The binder covered a surface of the MoxR protein where several loops lie beside a largely hydrophobic helical patch. It was a 63-residue minibinder that met this surface with a helix, a loop and four strands. All structures and outcomes described here were predictions, with no affinity measurement behind them.

Target sequence: MAMDTQTDRGVFVTLRDLVALEGLARHIPLRSARPVRTLVAGRRTSTTRGRGLAFEEMRQYQPGDDVRTIDWRATARSGKPFVRVYDEEKDRPVFLVVDQRANMFFGTRRSMKSVSAAETAALFAWRALGEGDRVGGIVLDDDDMDTIRPTRERAGVMRLLQTIVMRNNALAAEPRALAPSRLGNALEAVSRLAHHDHLIVVISDFDGNGPRTHDLLTQLANSNNIVAALVYDPFLLDLPSSGAIVAGAQGRQAELRFGVSSVREGVSRFASDRRSTVLEWRAKLGVFVLPISAAEETAPQLVRLLHRQTIQGARSP

Starting design: MDIKNFYKLAQYKGNGKGGLLYYIDKKGKLKYLAFLQDPKDSDKFNVYEYDPKTKELTYIETI

The predicted pose of the binder on its target:
């Protein structure tokens, strides 16, 4: 009776909460989540159904082609009829990696990072479904991970959301052990499922990242579009860790300089280093990095962040 | 305090925020911290060091 699940407190998420995001998802500019990597790849071609933009392939008209698909501008430029090739079986599946490990169960303001991650996943899933794309994913915690194969069915999105809720609510129990390597395991599983032309959105604080994670992301980015949705709590970045507090040569502060007071500095440095490391993936790994604050409402934040990328081209915030 | 009571307080007090967090210090040592919302000031957090072997929390400071 007392404290079941309370989304107004931002500690846990319910299925109703995630379903309620469907209406807001229509404002997500999904095309903006695609990094410039498609242009750098050059020789790859892909198409997406619906209103989404996709890299189109042009080929010369052949008997049997539907004349309604002729691109008359390309025909006028070349003097030969060309068609826009939309692979009816080729789509842009959206594959979500949703981190619900114990380290995600942390938040100081609006919500736990685990809640922000769940909301982010739901918004992407609903938007992809509305665009006619297949959507699926992996939901991981410290004990296990669940795979939901991409489908165009609403029932598939519901299965994904139900799985997220289950793992999110399981965070109510104390963790048996932290599993930092599990993010890498999830990315390995993605590499066996998402061979090419997927939009892969990794929604995590990226705890446990390292050379293995970087190699896997690099591999995936060669043939897919990767979004690293870095979920963070801004309180950890804004801790007063500056040396100004301990910079004085005052006697009461000498012990703090040699380690006793370094916890605050250590946390802030670790959080800042994590953010810097992930942001560098834009240049080093060719992934799109999307910093998601757990202190802000998720849907307006996503719209703002993704809209900025669309207007400014490839510029990062 | 122990980690079990920490989770109980964080989850059942209604406005409690915080959580368990780890970082690697400058010597490369893994450290665990627990943040529990201060009952006297909801904008502040009591920070504890967590020992995963003993499951004990030791108060460090309020931030």
């Amino acid at each position: 009776m007392a404290m079941d699940t309370q989304t107004d407190r931002g500690v846990f998420v319910t299925l109703r909460d995630l379903v309620a995001l469907e209406g807001l998802a229509r404002h997500i500019p999904l095309r903006s989540a695609r990094p410039v990597r498609t242009l750098v790849a050059g020789r790859r071609t892909s198409t997406t159904r619906g209103r989404g933009l996709a890299f189109e392939e042009m080929r010369q008209y052949q008997p049997g082609d539907d004349v309604r698909t002729i691109d008359w501008r390309a025909t006028a430029r070349s003097g030969k009829p060309f068609v826009r090739v939309y692979d009816e079986e080729k789509d842009r599946p959206v594959f979500l990696v949703v981190d619900q490990r114990a380290n995600m169960f942390f938040g100081t303001r609006r919500s736990m990072k685990s809640v922000s991650a769940a909301e982010t996943a739901a918004l992407f899933a609903w938007r992809a479904l509305g665009e006619g794309d297949r959507v699926g994913g992996i939901v991981l915690d410290d004990d296990d991970m669940d795979t939901i194969r991409p489908t165009r069915e609403r029932a598939g999105v519901m299965r994904l959301l139900q799985t997220i809720v289950m793992r999110n609510n399981a965070l109510a129990a104390e963790p048996r052990a932290l599993a930092p390597s599990r993010l890498g395991n999830a990315l390995e599983a993605v590499s066996r499922l998402a061979h090419h032309d997927h939009l892969i959105v990794v929604i995590s604080d990226f705890d446990g990242n390292g050379p293995r994670t970087h190699d896997l992301l690099t591999q995936l980015a060669n043939s897919n579009n990767i979004v690293a949705a870095l979920v963070y709590d801004p309180f950890l970045l804004d801790l007063p860790s500056s040396g100004a507090i301990v910079a004085g040569a005052q006697g009461r502060q000498a012990e703090l300089r040699f380690g006793v007071s370094s916890v605050r500095e250590g946390v802030s440095r670790f959080a800042s280093d994590r953010r810097s490391t992930v942001l560098e993936w834009r240049a080093k790994l060719g992934v799109f990095v999307l910093p998601i604050s757990a202190a802000e409402e998720t849907a307006p934040q996503l719209v703002r962040l993704l809209h900025r990328q669309t207007i400014q081209g490839a510029r990062s915030p | 305090m122990d980690i079990k009571n920490f989770y109980k307080l964080a989850q059942y007090k209604g406005n409690g925020k915080g959580g368990l967090l780890y970082y690697i210090d400058k010597k490369g040592k893994l450290k665990y911290l627990a943040f529990l919302q201060d009952p006297k000031d909801s904008d502040k957090f009591n920070v504890y060091e967590y020992d995963p072997k003993t499951k004990e929390l030791t108060y460090i400071e309020t931030i």

In the starting model, the binder's helix lay against target F105 and the loop from A172 to P175, and binder G18 formed a backbone hydrogen bond with target G107. The strands covered target F106, L178, F235, L236 and the helical stretch from V263 to F270, where binder E61 formed a salt bridge with target R264. Each step was compared with the working design, the best sequence up to that point.

Step 1 changed I to L at position 3 and Y to V at position 23. The variant was predicted to lose much of its affinity and was discarded. Binder I3, in the helix, had rested on target E174, and binder Y23, in the first strand, on target G266, V267 and F270. The variant could not be placed reliably, so its contacts were unknown. Valine may have been too short to cover the target helix, but this step did not separate the edits.

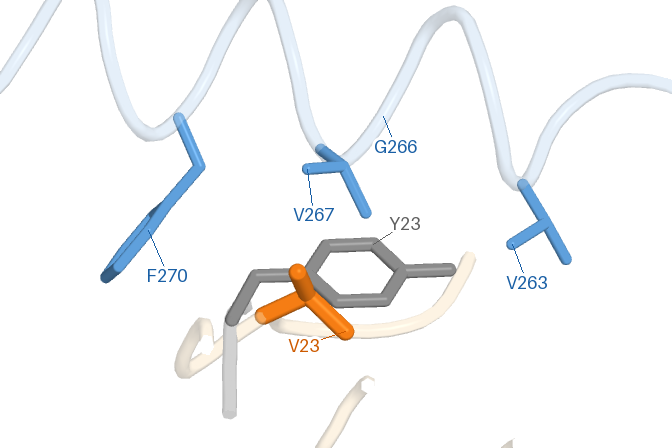
Y to V at position 23, overlaid on the earlier pose near target V263, G266, V267 and F270, with the old side chain gray, the new one orange and target residues blue. The close-ups each come from a single predicted structure, whose polar contacts are dashed; the discussion ignores those that don't recur across predictions.

Step 2 changed G to P at position 16 and L to Q at position 21. In silico, affinity improved over the working design, and both edits were kept. In the binder's loop, G16 had only grazed target V11, whereas P16 nestled against target G10, V11, G107, T108, S111 and M112, and neighbouring binder K17 lost its packing. In the first strand, Q21 preserved the leucine's contacts with target F106 and L236 while adding hydrogen bonds to target K113 and the N103 backbone. A stiffer loop and an amide suited to the polar rim of a hydrophobic patch could each have contributed.

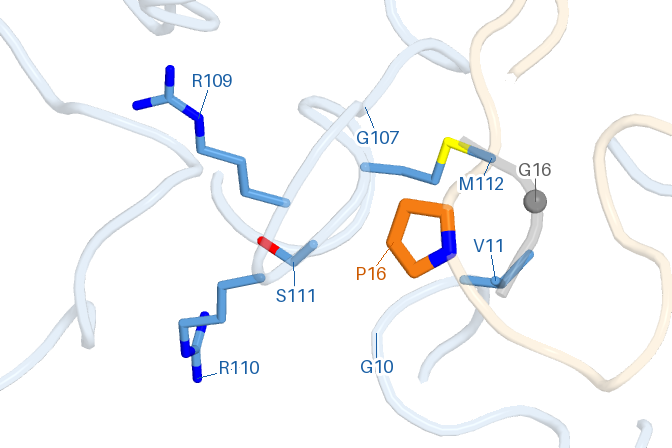
G to P at position 16, with the old binder overlaid on the new pose near target G10, V11, G107, S111 and M112.

Step 3 changed Y to M at position 22. The model indicated improved binding, and the edit was carried forward. Binder Y22, in the first strand, had touched target N103, D207 and F270 and hydrogen-bonded to D207. M22 lay against target N103 and made a backbone hydrogen bond to it. The slimmer, flexible side chain may have let the strand settle better, outweighing the lost bond.

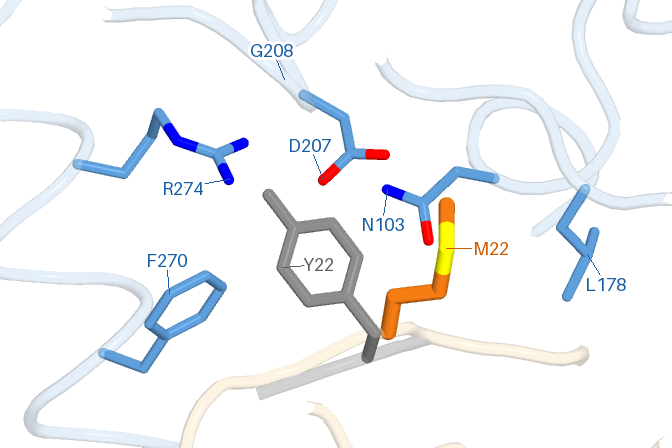
Y to M at position 22, with target N103, L178, D207 and F270.

Step 4 changed I to F at position 3 and N to K at position 15. Their predicted effect on binding was to improve it, and both entered the working design. Binder F3 extended the helix's contact from target E174 to P175, plausibly because aromatic rings stack well on proline. Binder K15, in the loop, only skimmed target D8 and V11, much as the asparagine had skimmed V11. Elsewhere, binder Y7 gained a hydrogen bond to the target L171 backbone, and binder L30 and L33 reached target P180 and V267, respectively. The contacts pointed toward F3, although neither edit was tested alone.

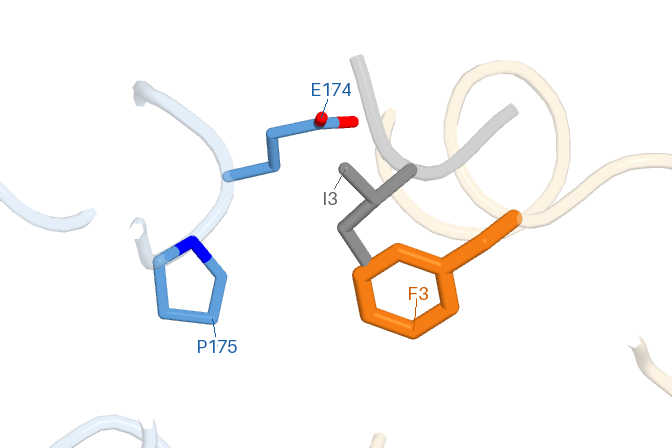
I to F at position 3, with target E174 and P175.

Step 5 changed P to T at position 16 and S to A at position 42. The variant was expected to lose affinity heavily and was dropped. No dependable complex emerged. Binder P16 had fitted among target G10, V11, G107, S111 and M112, while S42, in another binder loop, had no lasting contact. Loss of the proline ring was the likelier cause, but an effect of A42 on the fold could not be excluded.

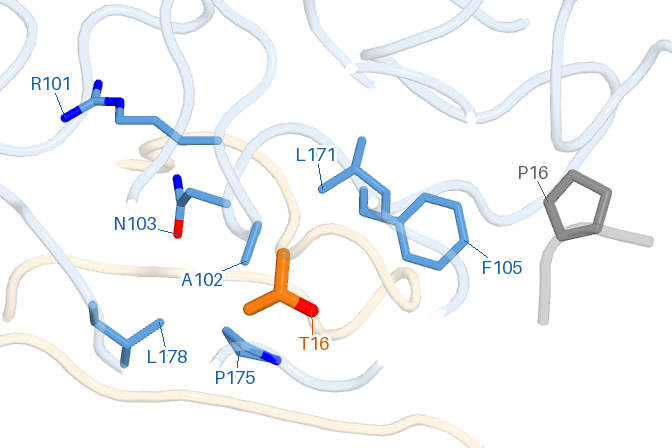
P to T at position 16, overlaid on the earlier pose, with target N103, F105, L171, P175 and L178 among the residues drawn.

Step 6 changed Y to S at position 23. In silico, affinity declined sharply, and the tyrosine was retained. Its ring had lain over target G266 and F270, and the serine variant had no credible placement. Glycine leaves a flat spot on a helix that a large ring can cover, and neither serine nor the valine of step 1 seemed able to fill that role.

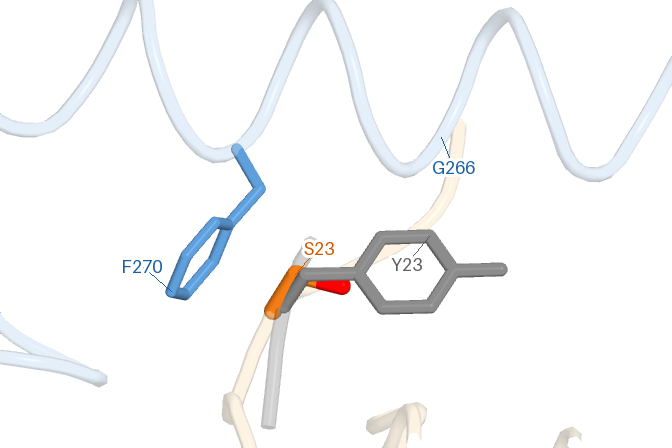
Y to S at position 23, overlaid on the earlier pose near target G266 and F270.

Step 7 changed F to V at position 3 and L to Y at position 30. The model indicated greatly impaired binding, and neither edit was kept. Binder V3 still touched target P175 but no longer E174, while Y30, in the second strand, met target P180 as the leucine had. Binder Y7 also lost its hydrogen bond to target L171. A small, β-branched residue may have seated the helix poorly, or the tyrosine may have crowded its site.

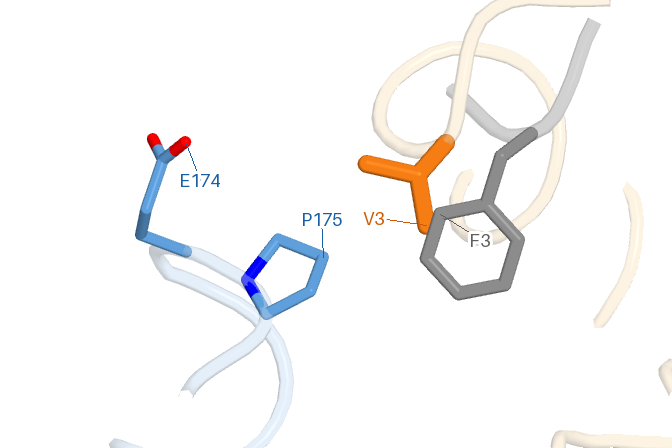
F to V at position 3, with target E174 and P175.

Step 8 changed D to N at position 25 and Y to L at position 59. Their computed effect on binding was to reduce it greatly, and the working design stood. Binder D25, in the first strand, had only brushed target R269. N25 made no stable contact, nor did either residue at position 59 in the fourth strand. Yet the binder shifted, and its Y7, P16 and L30 lost contacts with target L171, G10 and P180, respectively. Contacts at the edited positions did not explain this.

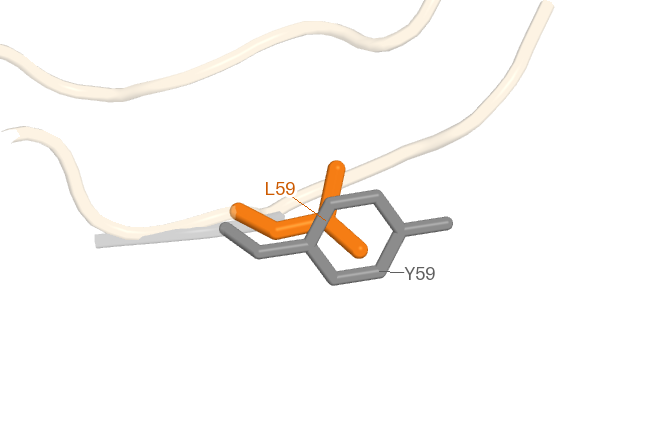
Y to L at position 59, with the old binder overlaid on the new pose and no target residue near enough to draw.

Step 9 changed I to V at position 63. The variant was predicted to keep about the affinity of the working design and was not adopted. At the end of the fourth strand, binder I63 had touched target F235 and L239, whereas V63 reached only F235. The L239 contact therefore appeared to matter little.

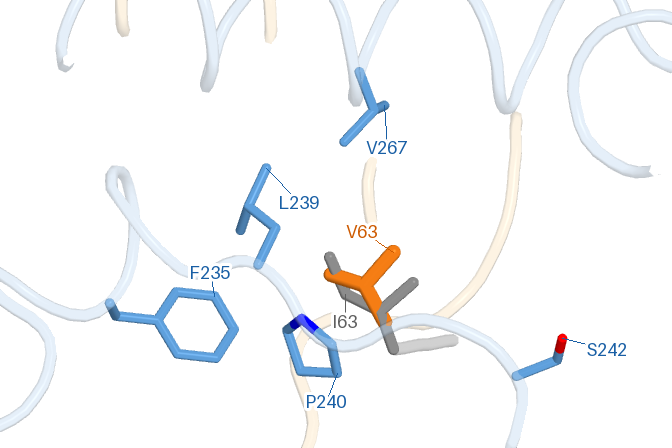
I to V at position 63, with target F235, L239 and V267.

Step 10 changed Y to V at position 50. In silico, affinity fell far below that of the working design, and the edit was rejected. Binder Y50, in the third strand, had made only glancing contact with target L178, and V50 had no steady partner. The binder moved, separating its L20, Y23 and L33 from target L178, F270 and V267, respectively. The tyrosine may have supported the binding face from within the binder.

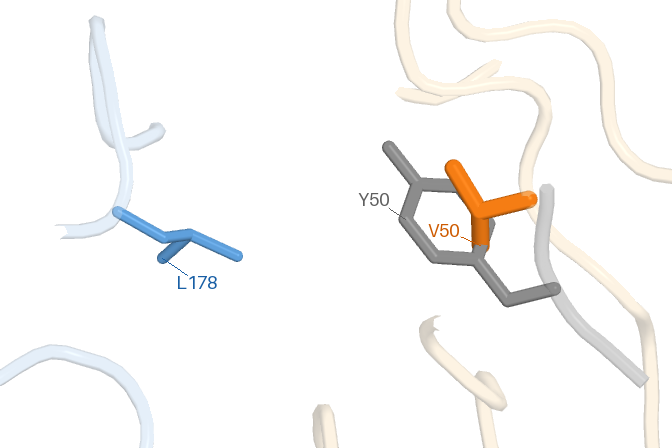
Y to V at position 50, with target L178.

Step 11 changed L to W at position 20. The model indicated severely impaired binding, so the leucine stayed. Binder L20, in the first strand, had leaned on target L178. W20 instead met target A102 and F105 and formed a backbone hydrogen bond with F105. Despite further gains elsewhere, binder Q21 lost its hydrogen bond to target N103, and binder Y7 and P16 parted from target P175 and V11. The bulky indole apparently made its contacts at the expense of better ones.

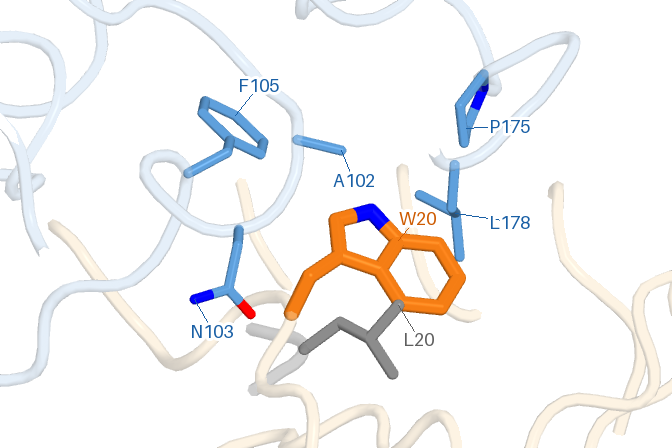
L to W at position 20, with target A102, F105 and L178.

Step 12 changed F to S at position 45. Its predicted effect on binding was to reduce it, and it was set aside. Binder F45, in the third strand, had bridged target T108 and F235, while S45 touched only F235. Binder E61 also lost its salt bridge with target R264, and binder L33 its contact with target V267. A small polar side chain probably covered this hydrophobic spot too thinly.

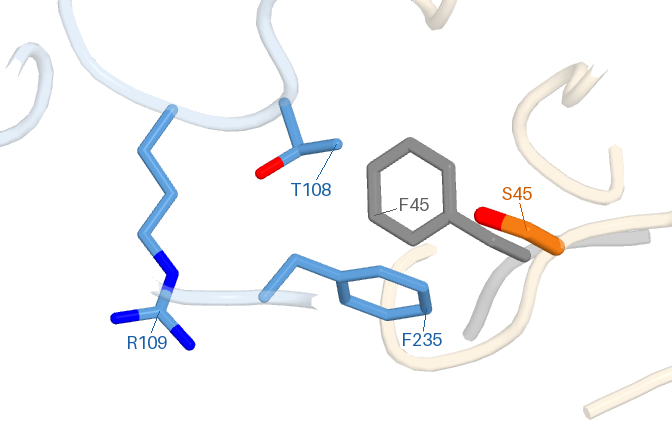
F to S at position 45, with target T108, R109 and F235.

Step 13 changed P to G at position 16 and L to I at position 20. The variant was expected to lose a great deal of affinity and was discarded. It found no trustworthy placement, whereas binder P16 had engaged the target loops around V11 and G107, and binder L20 had met target L178. Glycine presumably loosened the loop, but the starting design had docked with G16, so the branching of isoleucine may also have mattered.

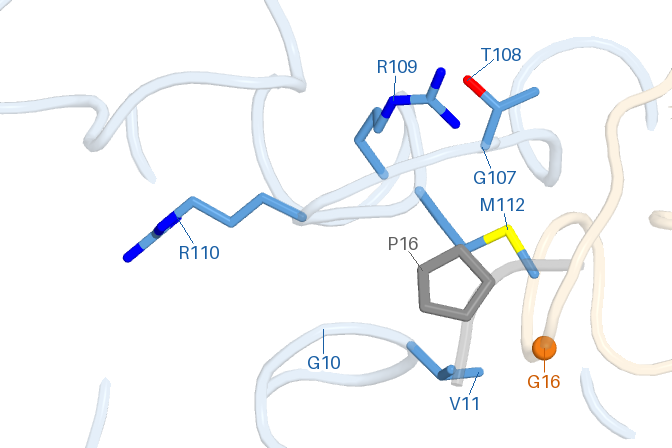
P to G at position 16, overlaid on the earlier pose near target G10, V11, G107 and M112.

Step 14 changed Q to R at position 21 and M to R at position 22. In silico, affinity was on par with the working design, which was left unchanged. Binder R21 still lay on target F106 and L236, but lost the glutamine's hydrogen bonds and brought a like charge near target K113. Binder R22 kept the backbone hydrogen bond to target N103 and added a salt bridge with target D207. The gain and the penalty may have cancelled.

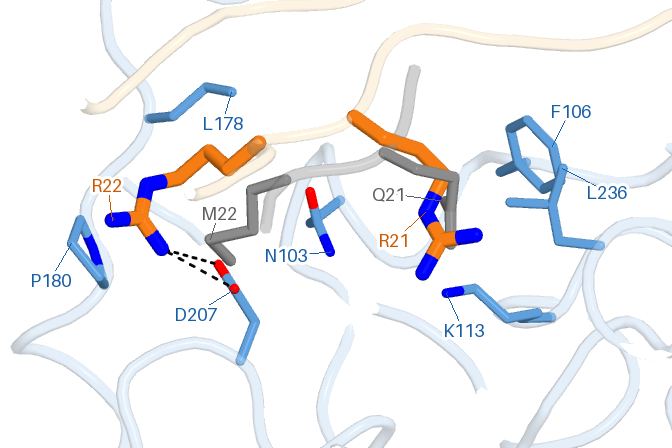
Q to R at position 21 and M to R at position 22, with target N103, F106, K113, D207 and L236.

Step 15 changed F to Y at position 35 and F to N at position 45. Their modelled effect on binding was to reduce it drastically, and neither was kept. Binder F35, in the second strand, had sat against target F106, F235 and L236, with binder F45 also on F235. The variant gave no reliable complex. Burying a hydroxyl and an amide in this nonpolar cluster was probably costly, though the share of each edit was unresolved.

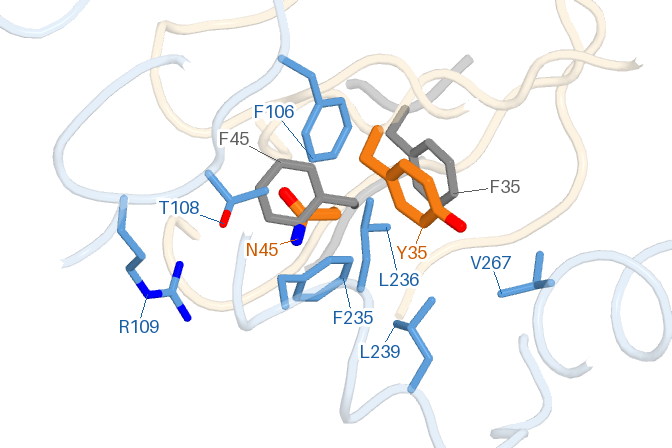
F to Y at position 35 and F to N at position 45, overlaid on the earlier pose near target F106, T108, F235 and L236.

The best design overall was the one reached at step 4, which carried F3, K15, P16, Q21 and M22. It was predicted to bind far better than the start, through a confidently modelled interface.

Final design: MDFKNFYKLAQYKGKPKGGLQMYIDKKGKLKYLAFLQDPKDSDKFNVYEYDPKTKELTYIETI

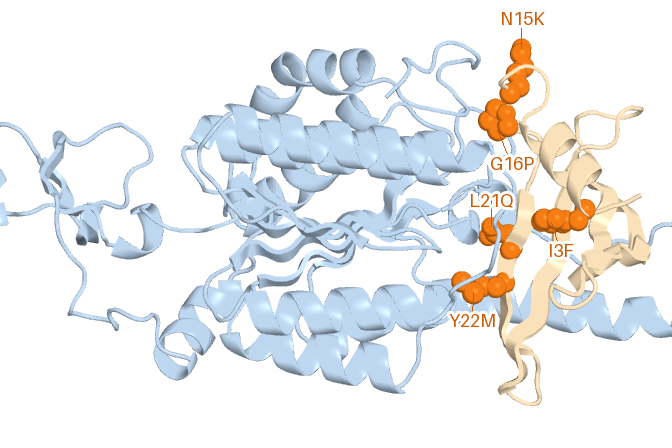
The whole final complex, with the target pale blue, the binder pale orange and side chains that differ from the start as orange spheres.

The predictions favored a binder with aromatic rings on the target's hydrophobic patches: Y23 over target G266 and F270, and F35 and F45 around target F235. Along the target loop from L171 to P175, the favored design presented F3 for packing and Y7 and Q11 for hydrogen bonds to the backbone, although the last two were never varied. The predictions also favored leucine at binder position 20, methionine over tyrosine at 22 and, on the evidence of paired edits, a rigid proline at 16 and a hydrogen-bonding glutamine at 21. Valine at 63 and an arginine pair at 21 and 22 were tolerated without gain. The changes to avoid were small side chains at 23 or 45, added polarity in the phenylalanine cluster, extra bulk at 20, and trimming binder Y50, which mattered despite scarcely meeting the target.